Scientist: The target is a pyridoxamine 5'-phosphate oxidase-related, FMN-binding protein from the Terrabacteria group.

Target sequence: MDLEEAVAVVRQQHRAVLSTLRADGTPQMSPVLATTDDAGHVTVSTSEKSAKVRNLRRDPRAWLCVLPDEFFGRWVQVEGDVEIVELPDAMPLLEEYFRSISGEHDDWEQYRAAMRDEGRVLLRVTPTRAVSAPTG

Starting minibinder: SNEAKRRLAYIIEALYDQGLIPPGEALVGIQALLRTVAFPPEEVERLRARLEEYRARLRENGEDPDRYADAADQFEAFLFAL

Computed backbone of the complex, before any changes:
């Protein structure tokens, strides 16, 4: 599977497991929602205070296993290097992330206030490798 | 639905008030719901005050509220399936 095809899958299937590296080189994995932007990045919203962000500040490599919505659906793994975009620059990217996954928020001012209160960041993954398992 | 998600916030508050869930779980749940669904403005302010109450209780118990940041992402993924 090439990178462009994998990015297209992430645009449609949002539940994923994100893997980052602890200081000792062991993986830390956690469920996230992922999508894509128009430039071919995989994007994830999280708190600046999360373990995944601490790991990525030290070592910016990430792996995502993007899960199917259906039990027998196709999954993909996307690997890449992460740029952590922080507020205020992250705000328009966080809004596009939400819009891509859930559609329009009914109160964008409430959304923006929550982003600031939680210290949300936008993880912008530049894909370097993609893998898909055969699905029968 | 948005209505169901708003009701879930009130259920989480009630569970916490009855001692059925700890403050960390209440923090994660209310924070994710405030992020993902619209509430009336007076409810937003009330729920933000509840978040501060949960954080204060965690600190009182010797816990760092920031340790729950990854769990909030997990709960949002669960809400997406609703």
């Amino acid at each position: 599977m090439d990178l462009e095809e994998a990015v297209a899958v992430v645009r449609q299937q949002h539940r994923a497991v994100l893997s980052t590296l602890r200081a000792d080189g062991t993986p830390q994995m956690s469920p996230v929602l992922a999508t894509t932007d128009d430039a071919g990045h995989v994007t994830v919203s999280t708190s600046e205070k999360s373990a995944k962000v601490r790991n990525l500040r030290r070592d910016p490599r990430a792996w995502l296993c993007v899960l199917p919505d259906e039990f027998f659906g196709r999954w993909v793994q996307v690997e890449g290097d992460v740029e952590i975009v922080e507020l205020p620059d992250a705000m328009p990217l966080l809004e596009e992330y939400f819009r891509s996954i859930s559609g329009e928020h009914d109160d964008w001012e409430q959304y923006r206030a929550a982003m600031r209160d939680e210290g949300r960041v936008l993880l912008r993954v530049t894909p370097t490798r993609a893998v898909s398992a055969p699905t029968g | 639905s948005n209505e169901a998600k708003r009701r879930l916030a009130y259920i989480i508050e009630a569970l916490y008030d009855q001692g059925l869930i700890p403050p960390g779980e209440a923090l994660v749940g209310i924070q994710a719901l405030l992020r993902t669904v619209a509430f009336p403005p007076e409810e937003v302010e009330r729920l933000r005050a509840r978040l501060e109450e949960y954080r204060a209780r965690l600190r009182e118990n010797g816990e760092d509220p920031d340790r729950y940041a990854d769990a909030a992402d997990q709960f949002e993924a669960f809400l997406f399936a609703l």

Colleague: All structures and outcomes here are computed, not measured.

Scientist: The first round changes the binder's glutamate 52 to aspartate. Glu52 sits in helix 3, near the target's like-charged Asp117. What happens?

Colleague: Predicted affinity is essentially unchanged, so Glu52 stays. The shorter side chain has no lasting target contact, suggesting the repulsion costs little.

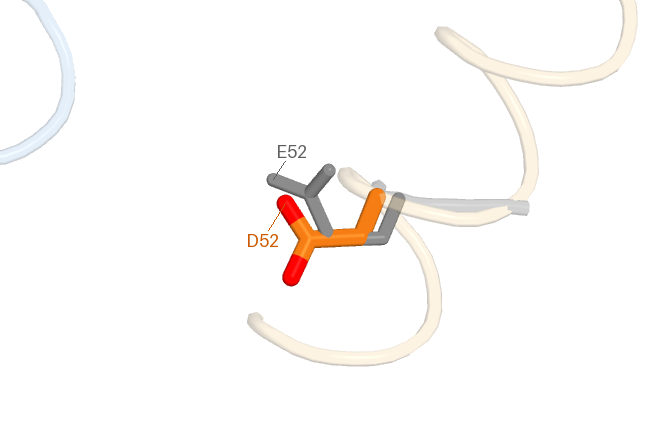
Glutamate 52 to aspartate, with the old side chain gray and the new one orange; target residues, blue in close-ups, are too distant to appear here. Throughout, dashed lines are the polar contacts of just the one model drawn; a bond that most other predictions lack is treated as absent in the text.

Scientist: What about arginine 48 to tryptophan with phenylalanine 80 to leucine? Arg48 forms a salt bridge with the target's Asp117, while Phe80, in helix 4, rests against its His14, Leu33 and Ile101.

Colleague: Predicted binding is stronger, and both are carried forward. Trp48 covers the target's Ala113, Ala114 and Asp117, and Leu80 retains Leu33 and Ile101. A broad ring plausibly suits that alanine-rich surface, though neither substitution is isolated.

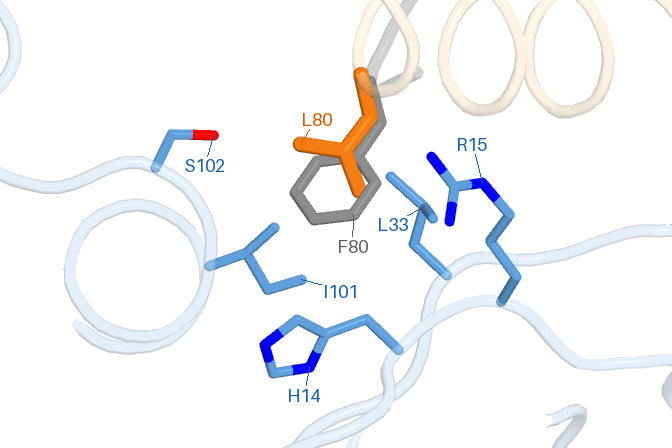
Phenylalanine 80 to leucine, beside target His14, Leu33 and Ile101.

Scientist: Next is aspartate 70 to tryptophan. Asp70 touches the target's Ser50, hydrogen-bonds to its Ala51 backbone and pairs with its Lys52.

Colleague: Predicted affinity decreases sharply, so Asp70 stays. Tryptophan makes no stable contact, and the binder's Asp73 loses its hydrogen bond to target Thr46. This polar site probably needs a small hydrogen-bond acceptor.

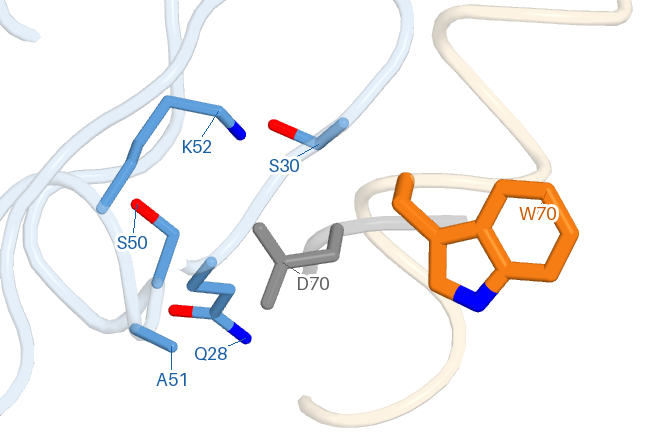
Aspartate 70 to tryptophan, near target Ser50, Ala51 and Lys52.

Scientist: And phenylalanine 39 to glutamate? This loop residue hydrogen-bonds through its backbone to the target's Gln110.

Colleague: That is predicted to be damaging and is dropped. The bond survives, so the contacts don't explain it. Perhaps the ring supports the loop's shape.

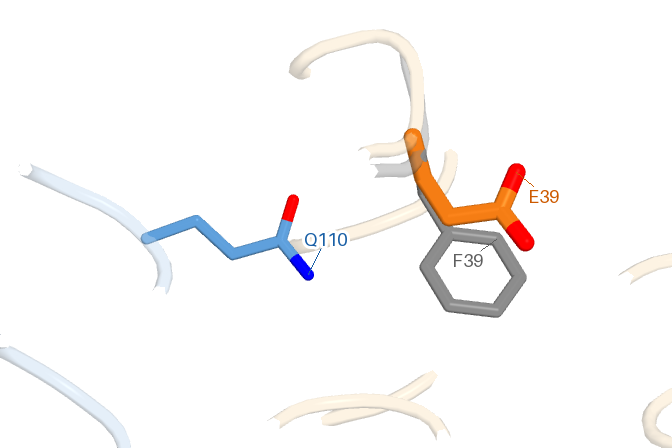
Phenylalanine 39 to glutamate, with target Gln110.

Scientist: The next round combines leucine 34 to phenylalanine, alanine 38 to leucine, tryptophan 48 to tyrosine and alanine 77 to histidine. On the target, Leu34's backbone bonds to Gln110, Ala38 touches Asp106, Trp48 covers Ala113, Ala114 and Asp117, and Ala77 meets Leu33.

Colleague: Predicted binding is much weaker, and all are discarded. Yet contacts grow: Phe34 leans on Gln110, Leu38 reaches Asp107, Tyr48 bonds to the Ala114 backbone, and His77 bonds to Arg15, Ala16 and Val32. The binder's Leu80 does lose target Ile101. Crowding is possible, but no single substitution can be blamed.

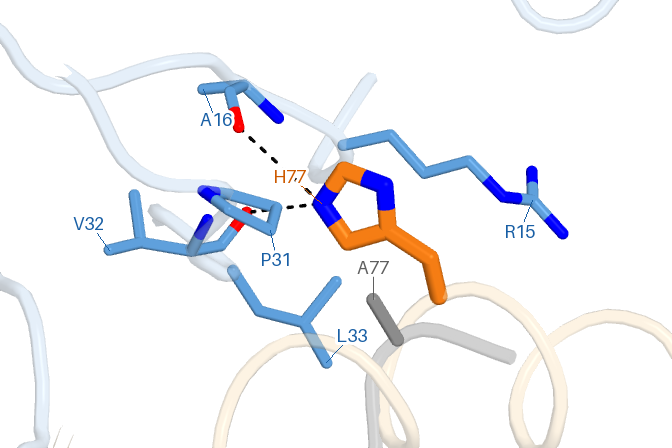
Alanine 77 to histidine, among target Arg15, Ala16, Pro31, Val32 and Leu33.

Scientist: How about leucine 34 to methionine with valine 37 to lysine? Both original residues make backbone hydrogen bonds to the target's Gln110.

Colleague: Predicted affinity falls steeply, and neither is kept. Both bonds vanish as Lys37 bonds to the target's Ser102 and Glu104 backbones. The binder also loses its contacts with Asp106 and the Arg35 backbone bond to target His105, suggesting that the whole segment shifts.

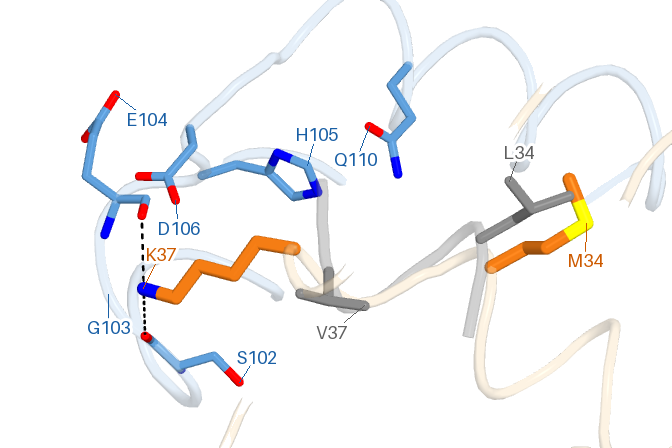
Valine 37 to lysine and leucine 34 to methionine, near target Ser102, Glu104, His105 and Gln110.

Scientist: What does alanine 72 to serine do? In helix 4, Ala72 only grazes the target's Glu118.

Colleague: It is predicted to be advantageous and joins the best design so far. Serine's contact is just as marginal, leaving the gain unexplained, though a hydroxyl may suit these charged surroundings.

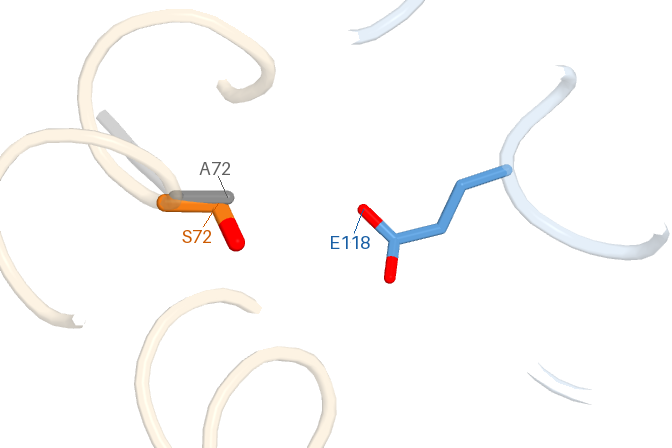
Alanine 72 to serine, near target Glu118.

Scientist: And alanine 81 to glycine, where the end of helix 4 brushes the target's Arg15?

Colleague: It is predicted to be tolerated, but isn't adopted. Glycine still skims Arg15, and the binder's Ala77 gains a backbone bond to it. The methyl group seems dispensable.

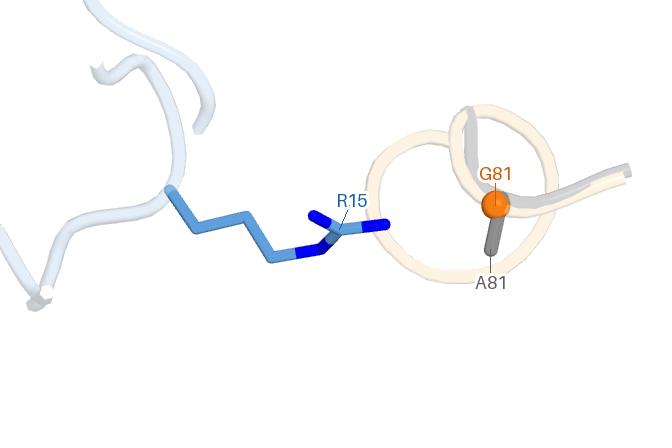
Alanine 81 to glycine, near target Arg15.

Scientist: Now arginine 35 to methionine. From helix 2, Arg35 lies against the target's Met115, Glu118 and like-charged Arg120, forms a salt bridge with Glu118, and bonds through its backbone to His105.

Colleague: Predicted binding becomes far weaker, so Arg35 stays. Methionine touches the same three neighbors, but the salt bridge and backbone bond disappear. Burying charged target groups under a nonpolar side chain may be costly.

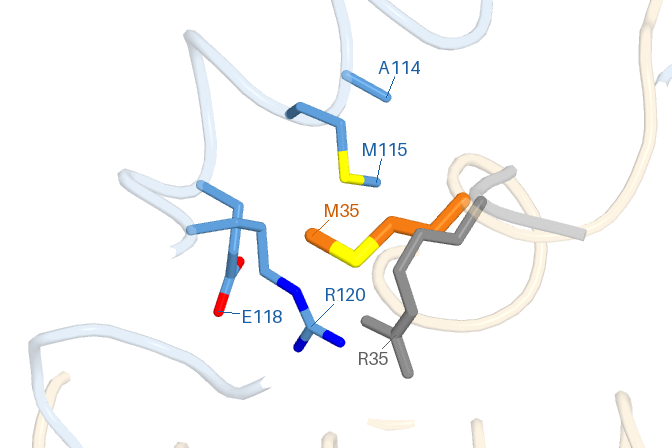
Arginine 35 to methionine, beside target Met115, Glu118 and Arg120.

Scientist: What about leucine 51 to glutamate with aspartate 73 to leucine? Leu51 lightly touches the target's Asp117. Asp73 hydrogen-bonds to its Thr46 and bridges its Lys52 and Arg120.

Colleague: The pair is predicted to be severely damaging and is dropped. Glu51 brings negative charge near Asp117, while Leu73 meets Thr46 and Ser47 without any polar bonds. Either could be responsible.

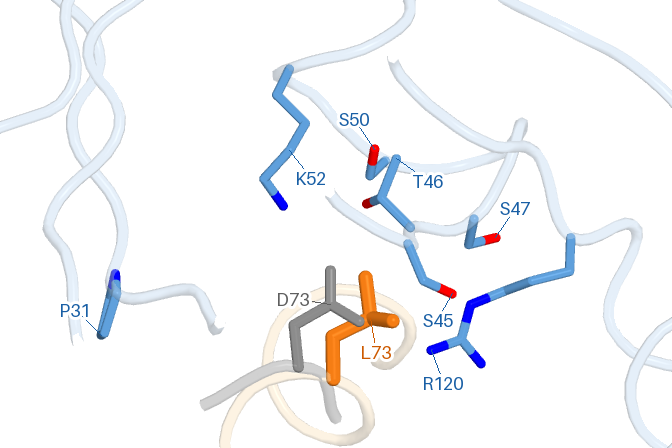
Aspartate 73 to leucine, among target Thr46, Ser47, Lys52 and Arg120.

Scientist: Suppose we change arginine 35 to alanine, at that same site by the target's His105, Met115, Glu118 and Arg120?

Colleague: Predicted affinity holds about steady, and Arg35 remains. Alanine keeps only the backbone bond to His105, so the salt bridge appears dispensable. Methionine's problem may instead be nonpolar bulk or a displaced backbone.

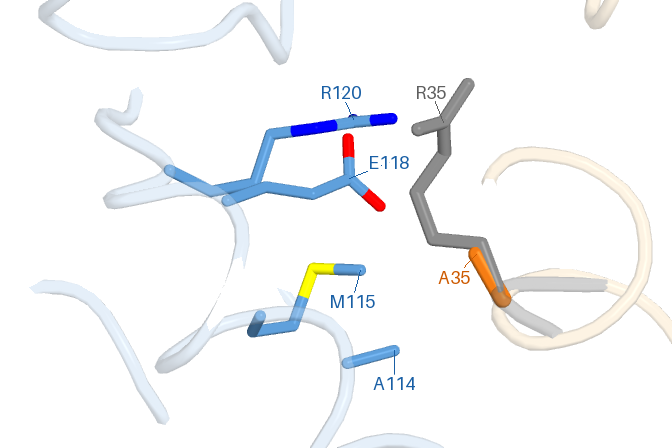
Arginine 35 to alanine, near target Met115, Glu118 and Arg120.

Scientist: Then phenylalanine 39 to tyrosine with valine 44 to tryptophan? Phe39's backbone and Val44, in helix 3, both meet the target's Gln110.

Colleague: They are predicted to be tolerated, without being adopted. Both contacts persist. The binder's Leu34, Arg35 and Val37 lose their backbone bonds, but its Arg6 gains a salt bridge to target Asp106, perhaps compensating.

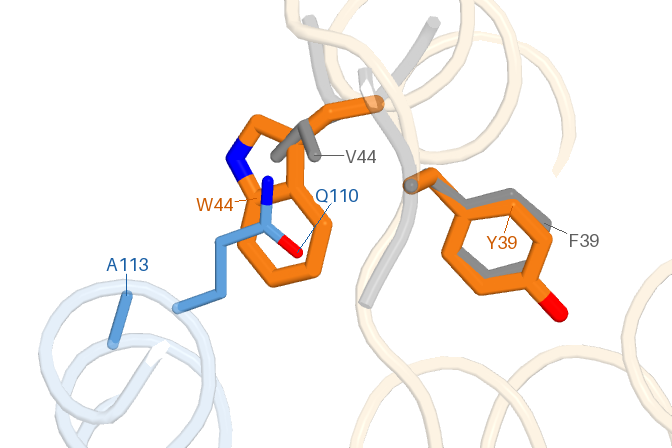
Valine 44 to tryptophan and phenylalanine 39 to tyrosine, near target Gln110 and Ala113.

Scientist: How do arginine 55 to lysine and alanine 77 to valine fare? Arg55 pairs with the target's Asp117, and Ala77 touches its Leu33.

Colleague: Predicted binding is about the same, so neither is retained. Lys55 preserves the salt bridge, and Val77 adds the target's Arg15, Pro31 and Val32. The binder's Glu76 loses its bridge to target Arg120, which might offset that.

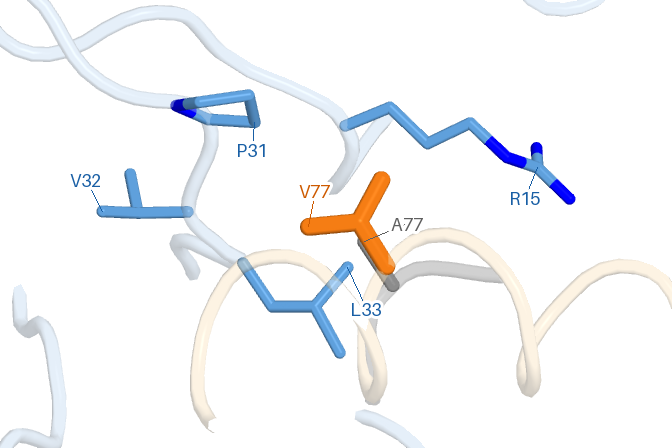
Alanine 77 to valine, against target Arg15, Pro31, Val32 and Leu33.

Scientist: And alanine 69 to tryptophan with glutamate 76 to leucine? Ala69 sits against the target's Lys49 and Ser50. Glu76 touches its Leu33 and pairs with its Arg120.

Colleague: There is a large decrease in predicted affinity, and both are discarded. Trp69 contacts Ser47, Lys49 and Glu118, while Leu76 keeps only Leu33. The binder's Gln31 and Arg35 no longer nestle against Glu118. The ring may displace helix 2, or the lost charge may matter.

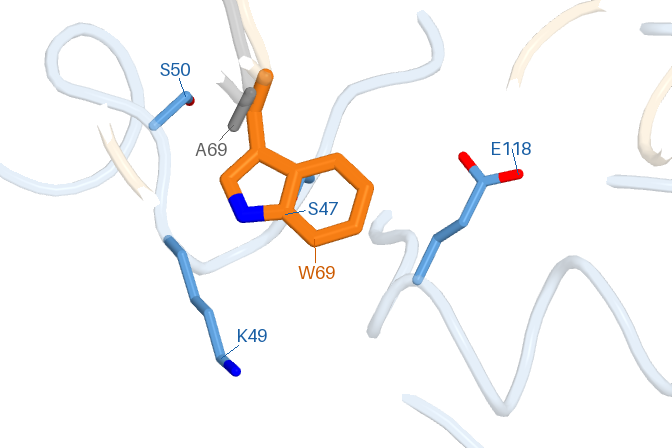
Alanine 69 to tryptophan, among target Ser47, Lys49, Ser50 and Glu118.

Scientist: Another round pairs glutamate 25 to valine with alanine 77 to valine. Glu25, in helix 2, has no lasting target contact, and Ala77 touches the target's Leu33.

Colleague: Predicted affinity increases, and both enter the best design so far. Val25 stays off the interface, while Val77 again meets Arg15, Pro31, Val32 and Leu33. Valine plausibly fills this largely nonpolar patch, but it gave no gain alongside Lys55, so the credit is uncertain.

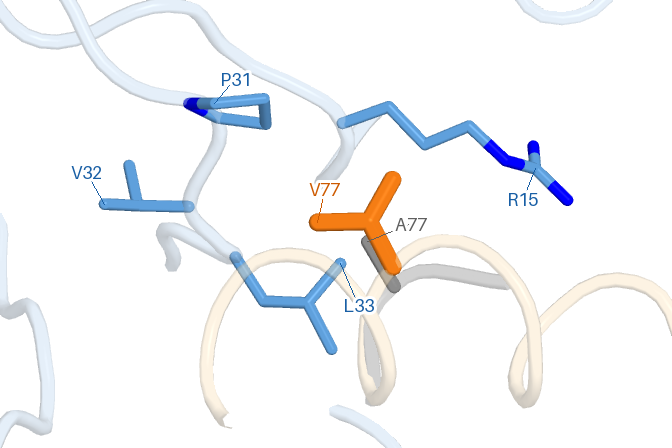
Alanine 77 to valine, with target Arg15, Pro31, Val32 and Leu33.

Scientist: What about isoleucine 11 to glutamate, glutamine 18 to glutamate, alanine 71 to leucine and alanine 81 to glycine? Ala81 brushes the target's Arg15, and the others, in helices 1 and 4, make no consistent contact.

Colleague: Together they give stronger predicted binding and are kept. Their own contacts are unchanged, but the binder's Ser72 gains a hydrogen bond to target Arg120, while Asp70 loses its bridge to target Lys52. Glycine alone was neutral earlier, so the others may act indirectly through the binder's fold.

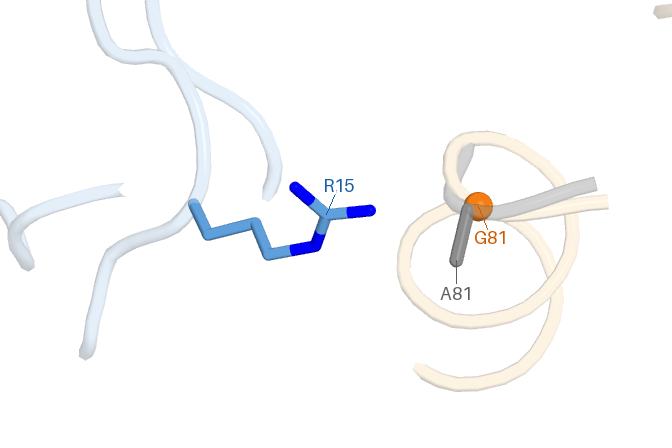
Alanine 81 to glycine, beside target Arg15.

Scientist: And tyrosine 10 to aspartate with valine 44 to alanine? Tyr10, in helix 1, makes no regular target contact, while Val44 rests on the target's Gln110.

Colleague: Predicted affinity hardly moves, and neither is adopted. Asp10 stays clear of the target, Ala44 only skims Gln110, and the binder's Ala38 picks up target Asp107. Size at position 44 seems to matter little.

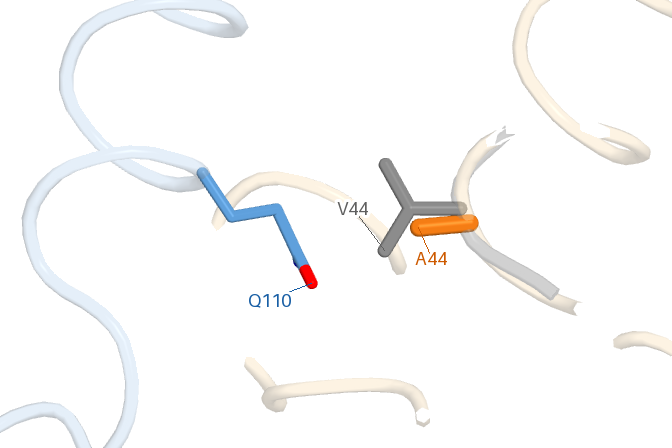
Valine 44 to alanine, near target Gln110.

Scientist: Which design is best overall?

Colleague: The one carrying Glu11, Glu18, Val25, Trp48, Leu71, Ser72, Val77, Leu80 and Gly81. Its predicted binding is much stronger than the starting design's, and its interface is modelled with confidence.

Final sequence: SNEAKRRLAYEIEALYDEGLIPPGVALVGIQALLRTVAFPPEEVERLWARLEEYRARLRENGEDPDRYADLSDQFEVFLLGL

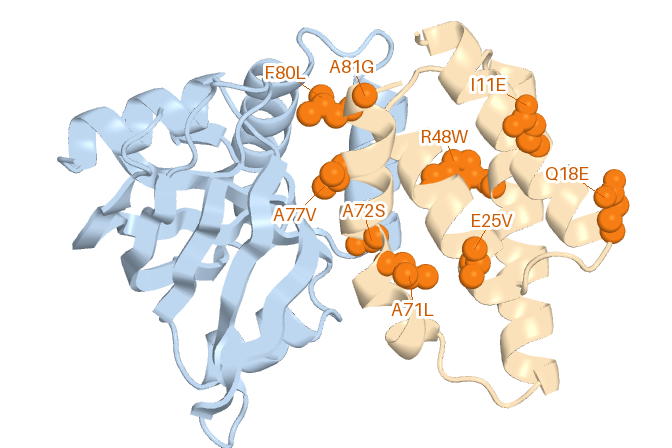
The final complex, with the target pale blue, the binder pale orange and the side chains that differ from the start as orange spheres.

Scientist: So what does this target want from a binder?

Colleague: The predictions favor a helix 4 with a polar stretch followed by a nonpolar one. Asp70 bonds to the target's Ala51 backbone, while Ser72, Asp73 and Glu76 serve its Thr46, Lys52 and Arg120. Val77 and Leu80 then fit around its Leu33. In helix 3, the best design sets tryptophan at 48 over the target's Ala113 and Ala114, with a positive charge at 55 facing its Asp117.

Binder residues 34 to 39 meet the target's His105 and Gln110 largely through their backbone. The predictions favor arginine or alanine over methionine at 35, and an aromatic ring over glutamate at 39. They argue against tryptophan at 70 and, less certainly because the substitutions came in groups, against bulk at 69 or leucine in place of the acids at 73 and 76. Extra contacts alone do not ensure stronger predicted binding.